# Editing a nanobody against a Calx-beta domain-containing protein

The target is a Calx-beta domain-containing protein.

Target sequence: MEISATQLAAGSQMYSVTYSVTATGEADVTSVEYTDASGDAISLSDVSLPWELTFIASGGATVALTAEGTVDGKLLIEYTASDSAGSNRSSNRSCTR

Starting nanobody sequence: QVQLQESGGGLVQTGGSLRLSCKASGRDFSSLAMAWSRQAPGKQREFVASITSKEDSAYYSGSVKGRFTVSRDNAKETVYLQMNDLKPEDSAVYYCAASEVIRYSGGIKPYFYWGRGTQVTVSS

Modelled complex:
Amino acid sequence: MEISATQLAAGSQMYSVTYSVTATGEADVTSVEYTDASGDAISLSDVSLPWELTFIASGGATVALTAEGTVDGKLLIEYTASDSAGSNRSSNRSCTR
Amino acid sequence: QVQLQESGGGLVQTGGSLRLSCKASGRDFSSLAMAWSRQAPGKQREFVASITSKEDSAYYSGSVKGRFTVSRDNAKETVYLQMNDLKPEDSAVYYCAASEVIRYSGGIKPYFYWGRGTQVTVSS
């Protein structure tokens, strides 16, 4: 499951971006793919939950998050992006099996 | 709650090198995302480089890629910016930045912290 790619507002501000993948119940997350501060796709295998990554990016950066695997319960993926002036943007997706 | 103190700025000739340091205190350093920005007189503050909280991945603006290197030493609670092949266009006040993320019931809240800055001047 995935959160669609989103471009953060262009400008001189910086953003604190946090990706997270969490579960209630048993989960086997075989891959996580995210877009880094440079716009490159980074792929991680066999990810232990909870998983969280925070980085600082420039204005205009793209955020995207995908997780693949199985879950007996609820799997939640989300991002939060906050600019250095205090404006926030977030999105999440959940699935149950 | 995080305090940042930059050091290492100064005057250097074109083609020279400097290493900036940013000492962080007040919170668990290994959980902080760290970045460098700079501001020249009459210009907007611009992103220079950043390093992640966990994976030690580093990112650079196009204007410094290949010349600057960001790194962190968690034991010393310090982030570094190695600046090589300096140009007059690199002259600016360089600011260290950090982001901590506090998780609350129902969400997260990020906080930004800024250092006081250190002046870098590159003479032609």
């Amino acid at each position: 499951m995935e959160i669609s790619a989103t471009q953060l507002a262009a400008g001189s501000q910086m953003y604190s971006v946090t990706y997270s993948v969490t579960a209630t119940g048993e989960a086997d997350v075989t891959s996580v793919e995210y877009t880094d501060a440079s716009g490159d796709a980074i792929s991680l295998s066999d990810v232990s939950l909870p998983w969280e990554l925070t980085f600082i990016a420039s204005g205009g950066a793209t955020v995207a998050l995908t997780a693949e695997g199985t879950v007996d319960g609820k799997l939640l993926i989300e991002y939060t992006a906050s600019d250095s002036a205090g404006s926030n943007r977030s999105s999440n997706r959940s699935c149950t099996r | 709650q995080v305090q940042l103190q930059e050091s290492g700025g100064g005057l250097v000739q074109t083609g020279g090198s400097l290493r900036l340091s940013c000492k962080a205190s007040g919170r668990d350093f290994s959980s902080l995302a760290m970045a460098w920005s700079r501001q020249a007189p009459g210009k907007q503050r611009e992103f220079v480089a950043s390093i992640t909280s966990k994976e030690d991945s580093a990112y650079y603006s196009g204007s410094v890629k290949g010349r600057f290197t960001v790194s962190r030493d968690n034991a010393k609670e310090t982030v570094y910016l190695q600046m090589n092949d300096l140009k007059p266009e690199d002259s600016a006040v360089y600011y260290c930045a950090a982001s901590e993320v506090i998780r609350y019931s129902g969400g997260i809240k990020p906080y930004f912290y800024w250092g006081r800055g250190t002046q870098v001047t590159v003479s032609s």

All structures and binding effects here, however plausible, are computed rather than measured.

## 1. Ala35Gly + Tyr59Ile + Ser99Asp

With Ala35Gly + Tyr59Ile + Ser99Asp, the binder is expected to bind far less tightly than the starting parent sequence. In the parent, binder Ala35 and Ser99 rest against target Ile56, Ser99 hydrogen-bonds to target Ser16, and binder Tyr59 covers target Asp36 and Ala37. The variant cannot be placed reliably on the target, so its contacts offer no explanation.

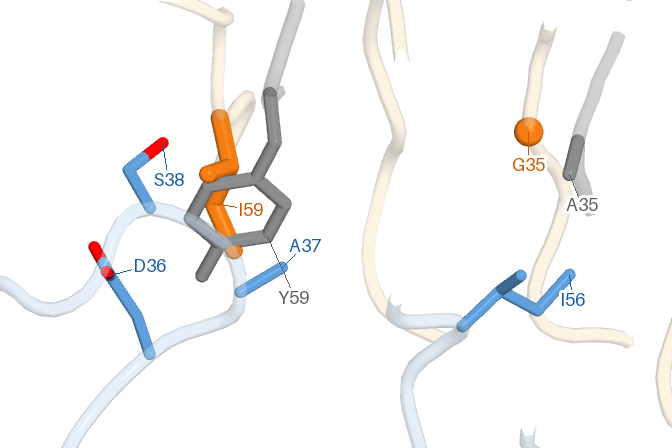
Tyr59Ile and Ala35Gly near target Asp36, Ala37 and Ile56, with old side chains gray, new ones orange and target residues blue. Each close-up shows one of several predicted models, with close polar atoms joined by dashes; the text follows the consensus of the predictions, so the two can differ.

## 2. Thr52Leu + Ser53His + Ser99Gln

With Thr52Leu + Ser53His + Ser99Gln in place, the binder is predicted to fall far short of the parent sequence. In the parent's CDR2, Thr52 touches target Leu53 and Phe55, while Ser53 pairs backbone to backbone with target Thr54. Larger side chains may crowd this strand, but no dependable model of the complex emerges.

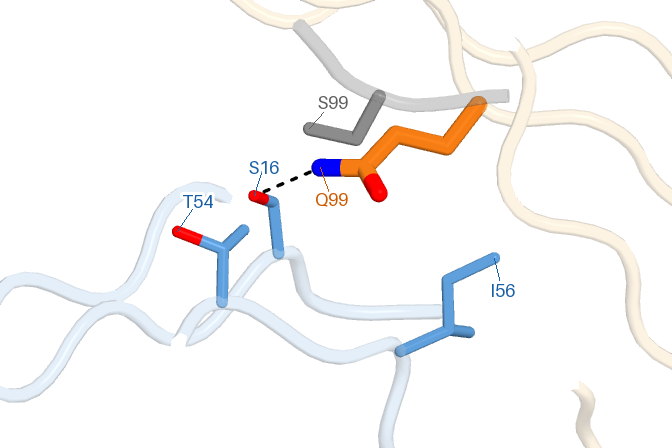
Ser99Gln beside target Ser16, Thr54 and Ile56.

## 3. Ser53Asn + Glu55Tyr + Ser57Arg

Ser53Asn + Glu55Tyr + Ser57Arg is expected to strengthen the complex. Binder Asn53 keeps the bonds to target Thr54 and adds one to target Glu52. Where binder Glu55 only grazed the surface, Tyr55 lies against target Leu44 and Leu53 and hydrogen-bonds to target Trp51. Binder Arg57 makes little contact, and binder Arg103 loses its salt bridge to target Glu52.

An aromatic ring plausibly suits the leucine patch better than a carboxylate, though no edit is tested alone. This variant becomes the parent sequence.

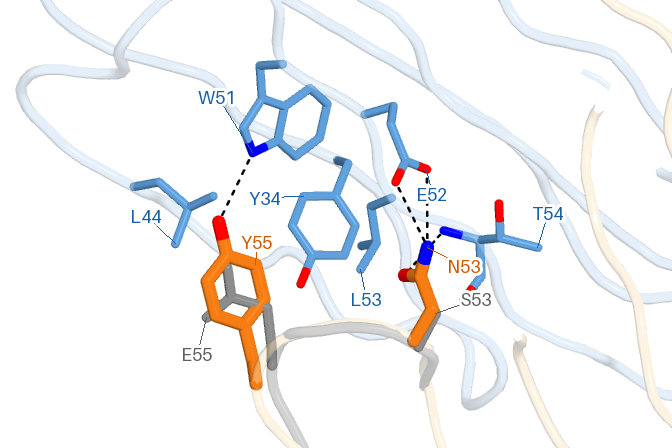
Ser53Asn and Glu55Tyr with target Leu44, Trp51, Glu52, Leu53 and Thr54.

## 4. Ser50Leu

Compared with the parent sequence, the binder carrying Ser50Leu shows a large loss of predicted affinity. Ser50, in the binder's CDR2, sits against target Ile56 and hydrogen-bonds to its backbone. Leucine cannot make that bond and only brushes the target, while binder Ala33 and Phe47 also lose contacts. The site probably has little spare room.

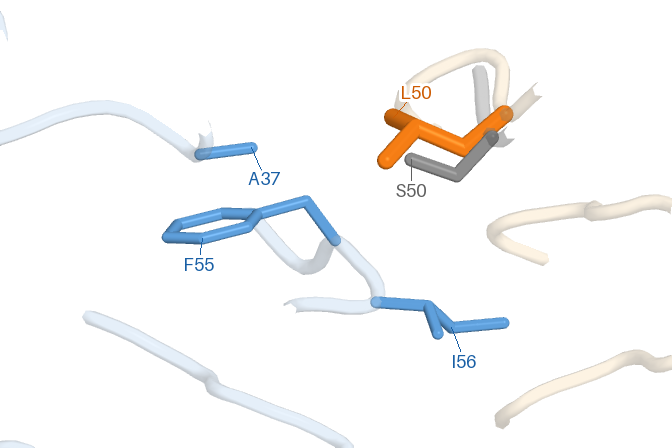
Ser50Leu near target Ala37, Phe55 and Ile56.

## 5. Tyr55Trp + Arg57Asn + Pro110Leu

Relative to the parent sequence, Tyr55Trp + Arg57Asn + Pro110Leu is predicted to bind worse. Binder Trp55 keeps contact with target Leu53 but loses target Leu44 and Trp51, and binder Asn57 stays peripheral. In CDR3, Leu110 adds target Ser16 and Ala81 to proline's contacts. That wider reach apparently fails to offset the hydrogen bonds and packing lost in CDR2.

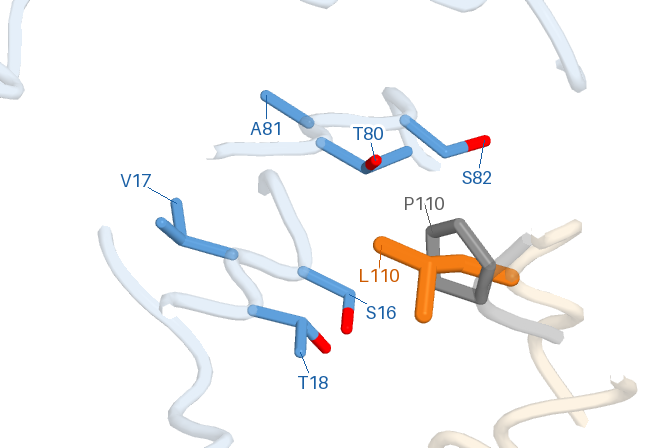
Pro110Leu beside target Ser16, Thr80, Ala81 and Ser82.

## 6. Ala33Tyr + Tyr59Leu + Ser99Ile

With Ala33Tyr + Tyr59Leu + Ser99Ile, the binder is expected to bind far less tightly than the parent sequence. Ala33 in CDR1 nestles against target Thr54, Phe55 and Ile56, where tyrosine may not fit. The other edits remove the hydroxyls available to bond with target Asp36 and Ser16. How this variant would dock remains uncertain.

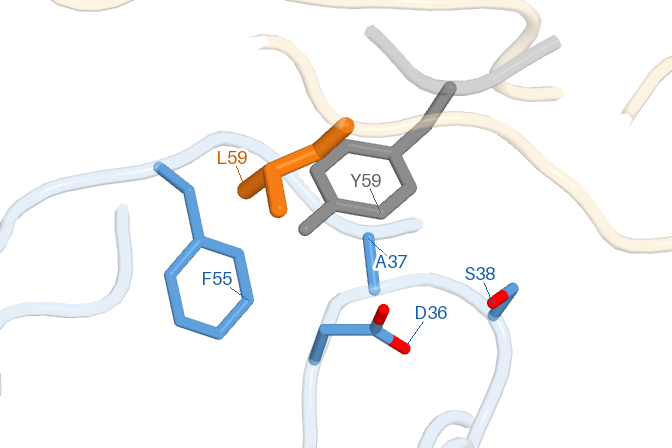
Tyr59Leu near target Asp36, Ala37 and Ser38.

## 7. Ser50Ile + Arg57Val + Tyr59Val

With Ser50Ile + Arg57Val + Tyr59Val in place, the modelled binder greatly underperforms the parent sequence. Binder Ile50 and Val59 still touch the target but give up the hydrogen bonds to target Ile56 and Asp36, respectively. Binder Val57 finds no lasting partner. Nonpolar contact seems a poor substitute for those bonds.

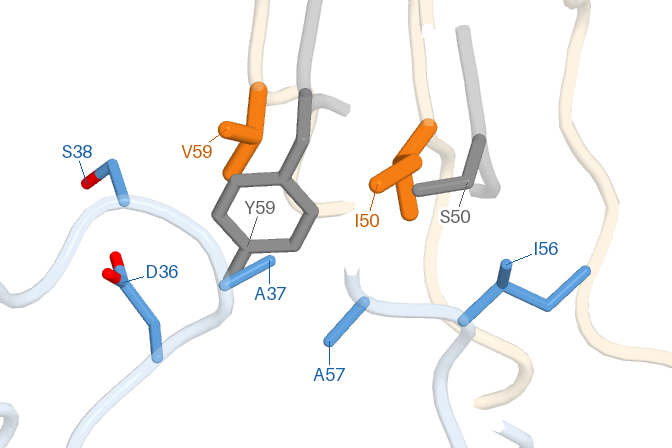
Tyr59Val and Ser50Ile with target Asp36, Ala37, Ser38 and Ile56.

## 8. Asn53Gln

Asn53Gln is expected to leave the complex about as stable as with the parent sequence. Binder Gln53 keeps the backbone pairing and packing with target Thr54 but loses asparagine's side-chain bonds. Meanwhile, binder Arg103 regains its salt bridge to target Glu52, which may compensate. Asparagine is retained.

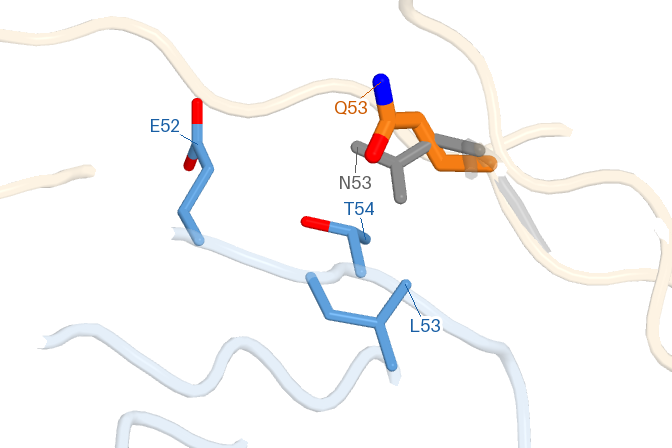
Asn53Gln alongside target Glu52, Leu53 and Thr54.

## 9. Ile108Glu

Compared with the parent sequence, the binder carrying Ile108Glu shows a gain in predicted affinity. In CDR3, Ile108 lies on target Thr18, Glu78 and Thr80, a polar surface. Glutamate hydrogen-bonds to that Thr80, and binder Pro110 gains contact with target Asn88. These gains may outweigh the repulsion expected from nearby target Glu78. The edit joins the parent sequence.

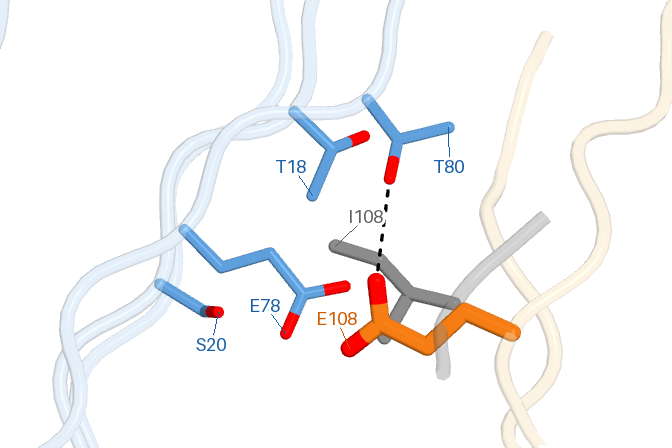
Ile108Glu near target Thr18, Glu78 and Thr80.

## 10. Lys54Arg + Glu108Ile + Phe112Trp

Relative to the parent sequence, Lys54Arg + Glu108Ile + Phe112Trp is predicted to bind about the same. Binder Arg54 preserves lysine's bond to the backbone of target Glu52. In CDR3, Trp112 keeps phenylalanine's contacts and adds hydrogen bonds to target Ser82 and the backbone of target Asp83. Undoing the favorable Ile108Glu may mask a benefit from the other edits. The parent is unchanged.

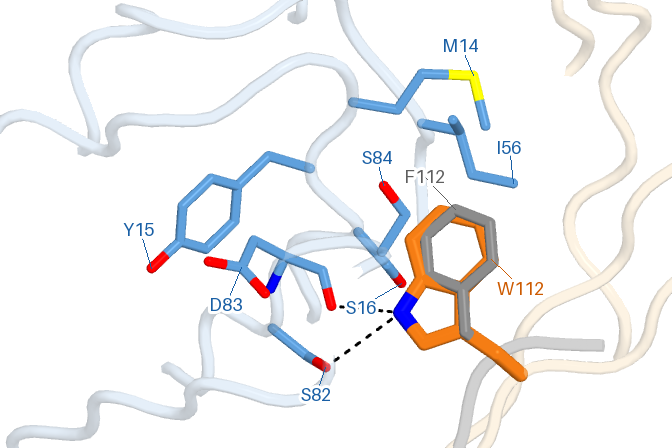
Phe112Trp among target Met14, Tyr15, Ser82 and Asp83.

## 11. Ser50Asp + Tyr55Ala + Tyr59Ala

With Ser50Asp + Tyr55Ala + Tyr59Ala, the binder is expected to bind much less tightly than the parent sequence. Binder Ala55 cannot reach the target's leucine patch, and binder Ala59 loses the bond to target Asp36. Binder Asp50 still bonds to target Ile56, although its charge may be costly there. A new salt bridge from binder Lys65 to target Asp40 does not rescue the variant.

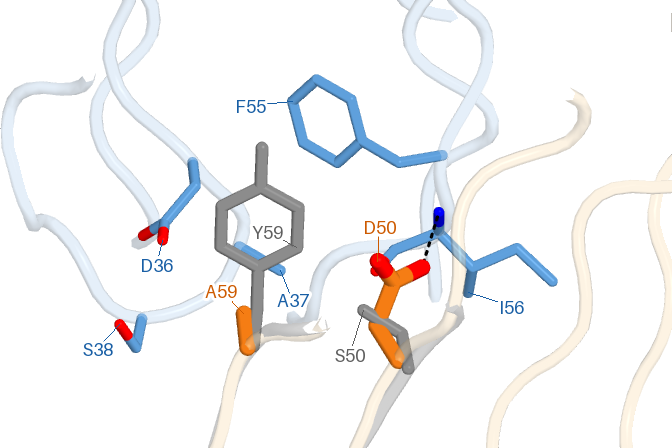
Tyr59Ala and Ser50Asp near target Asp36, Ala37 and Ile56, with the old binder overlaid on the new pose.

## 12. Ala33Asn + Arg57Met + Pro110Asp

With Ala33Asn + Arg57Met + Pro110Asp in place, the binder is predicted to trail far behind the parent sequence. Binder Asn33 loses target Phe55, binder Met57 trades a bond to target Tyr34 for contact with target Leu53, and binder Asp110 bonds to target Ser82 but leaves target Thr80 and Asn88. The backbone pairing between binder Asn53 and target Thr54 also breaks, suggesting that CDR2 is unseated.

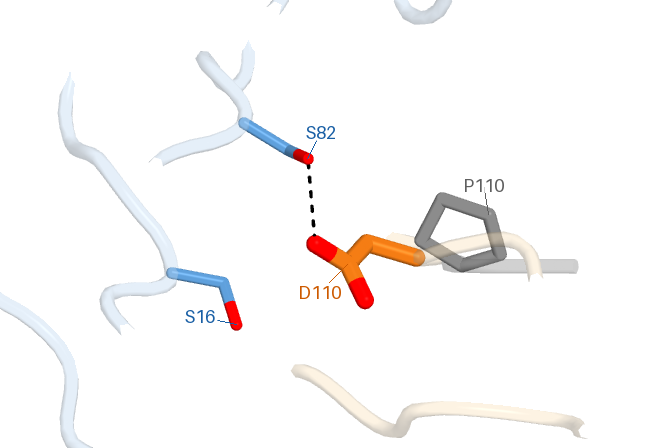
Pro110Asp beside target Ser16 and Ser82, with the old binder overlaid on the new pose.

## 13. Ser99Asp

Ser99Asp is expected to weaken the complex greatly relative to the parent sequence. Like serine, this CDR3 aspartate bonds to target Ser16 and touches target Ile56, but binder Glu108 and Pro110 lose hold of target Thr80. The local contacts hardly explain so large a drop. One possible cause is the cost of stripping water from a charged group inside the interface.

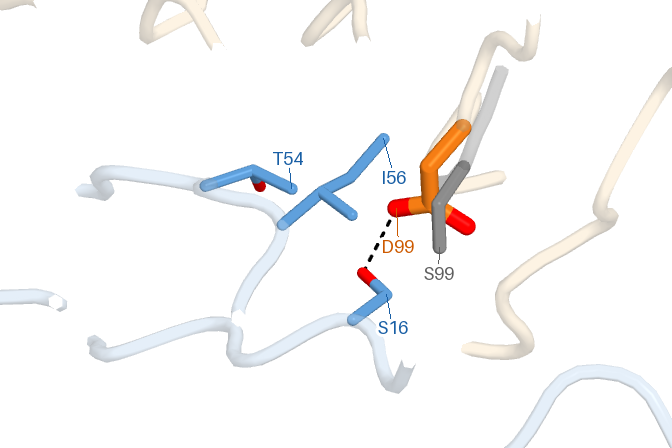
Ser99Asp with target Ser16, Thr54 and Ile56.

## 14. Thr52Gly + Tyr55Gly + Glu108Ile

Compared with the parent sequence, the binder carrying Thr52Gly + Tyr55Gly + Glu108Ile shows a steep loss of computed affinity. The glycines give up close packing on target Phe55, Leu44 and Leu53, along with the bond to target Trp51, and may also loosen CDR2. Binder Ile108 again forfeits the bond to target Thr80.

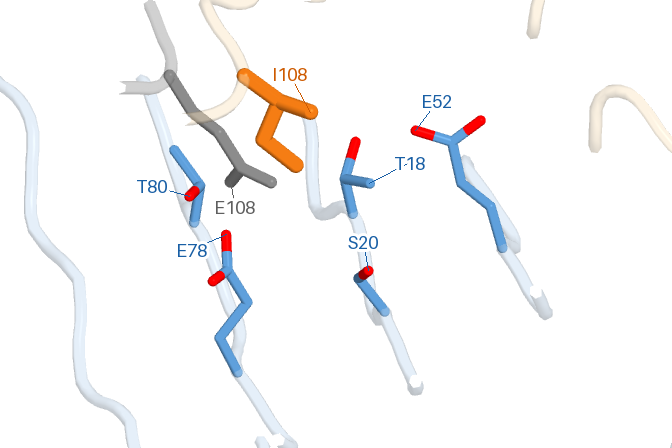
Glu108Ile near target Thr18, Glu78 and Thr80.

## 15. Asn53Val + Ser99Arg + Phe112Tyr

Relative to the parent sequence, Asn53Val + Ser99Arg + Phe112Tyr is predicted to bind far worse. In the parent, binder Asn53 grips target Thr54, while binder Ser99 and Phe112 both meet target Ser16 and Ile56. Arginine may be too long for that shared space, but the variant has no trustworthy bound arrangement to inspect.

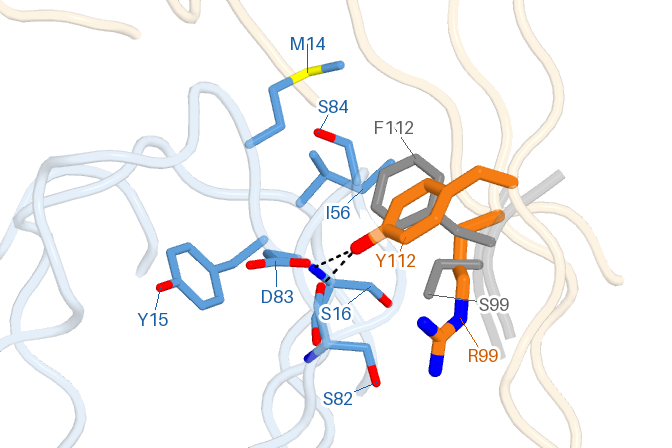
Phe112Tyr and Ser99Arg near target Met14, Ser16, Ile56 and Ser82.

## 16. Asn53Ser + Tyr55Gly + Pro110Ser

With Asn53Ser + Tyr55Gly + Pro110Ser, the binder is expected to bind far less tightly than the parent sequence. Binder Ser53 merely skims target Thr54, binder Gly55 abandons the leucine patch, and binder Ser110 loses proline's packing. Serine at position 53 pairs with the target in the starting design, so its detachment probably reflects the combination.

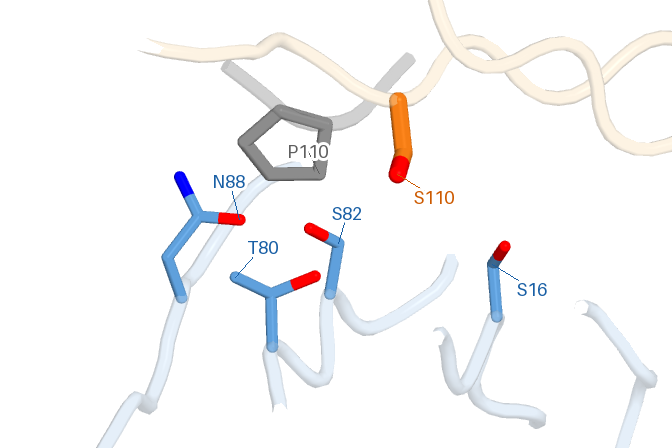
Pro110Ser with target Ser16, Thr80, Ser82 and Asn88.

## 17. Ala35Tyr + Tyr55Glu + Ser99Lys

With Ala35Tyr + Tyr55Glu + Ser99Lys in place, the binder is predicted to fare much worse than the parent sequence. Small binder residues facing target Ile56 become bulky, and the ring covering the target's leucine patch is removed. Crowding is plausible, though the prediction settles on no convincing complex.

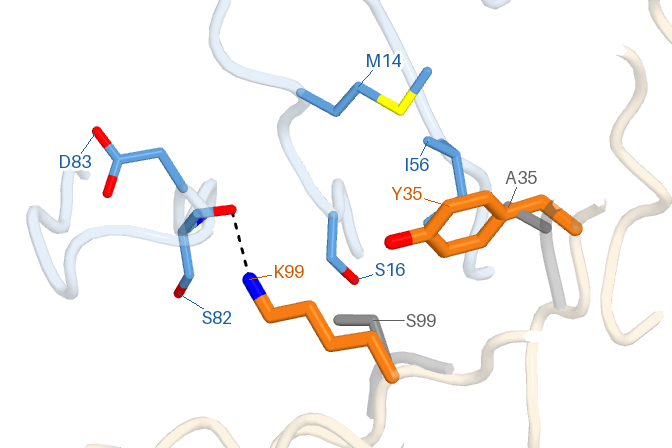
Ser99Lys and Ala35Tyr near target Met14, Ser16 and Ile56.

## 18. Lys54Leu + Arg57Leu + Phe112Trp

Lys54Leu + Arg57Leu + Phe112Trp is expected to strengthen the complex relative to the parent sequence. Both leucines touch the target only lightly, giving up bonds to target Glu52 and Tyr34. Binder Trp112 again bonds to target Ser82 and Asp83, binder Arg103 forms a salt bridge with target Glu78, and binder Asn53 gains a bond to the backbone of target Glu52.

Together with variant 10, this suggests that tryptophan helps, although it is never tested alone. All three edits are kept.

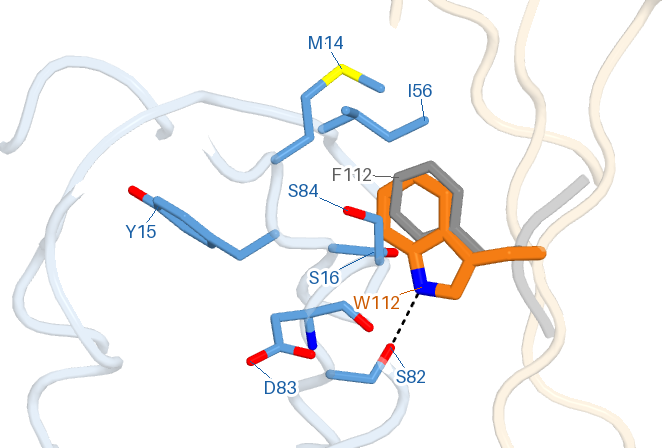
Phe112Trp among target Met14, Ser16, Ile56, Ser82 and Asp83.

## The resulting design

Variant 18 is the best overall and is predicted to bind far better than the starting nanobody. It carries Ser53Asn + Lys54Leu + Glu55Tyr + Ser57Leu + Ile108Glu + Phe112Trp, numbered sequentially along the chain rather than by an antibody scheme.

Final sequence: QVQLQESGGGLVQTGGSLRLSCKASGRDFSSLAMAWSRQAPGKQREFVASITNLYDLAYYSGSVKGRFTVSRDNAKETVYLQMNDLKPEDSAVYYCAASEVIRYSGGEKPYWYWGRGTQVTVSS

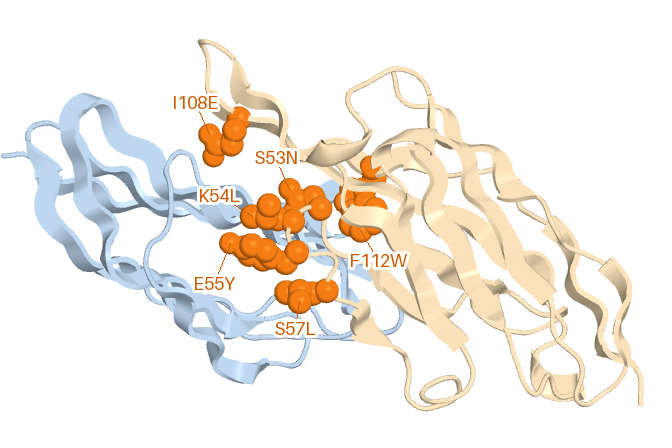
The final complex, with the target pale blue, the binder pale orange and side chains that differ from the start as orange spheres.

## What this target wants from a binder

The predictions favor small binder residues around target Ile56: Ala33, Ala35, Ser50 and Ser99. The evidence is firmest for the serines, since Ser50Leu and Ser99Asp each cause a large predicted loss alone.

In CDR2, they favor backbone pairing between position 53 and target Thr54, which asparagine and glutamine both support, and Thr52 against target Phe55. Tyrosine appears to suit binder positions 55 and 59, combining packing with hydrogen bonds to target Trp51 and Asp36. Binder positions 54 and 57 seem more permissive and need no positive charge.

In CDR3, the preferred set is Glu108 bonding to target Thr80, Pro110 against target Ser82, and an aromatic residue at 112, probably best tryptophan. That ring shares target Met14 with binder framework residues Phe47 and Trp114.

The predictions argue against adding bulk or charge around target Ile56, trimming away the CDR2 tyrosines, or disturbing the backbone pairing with target Thr54.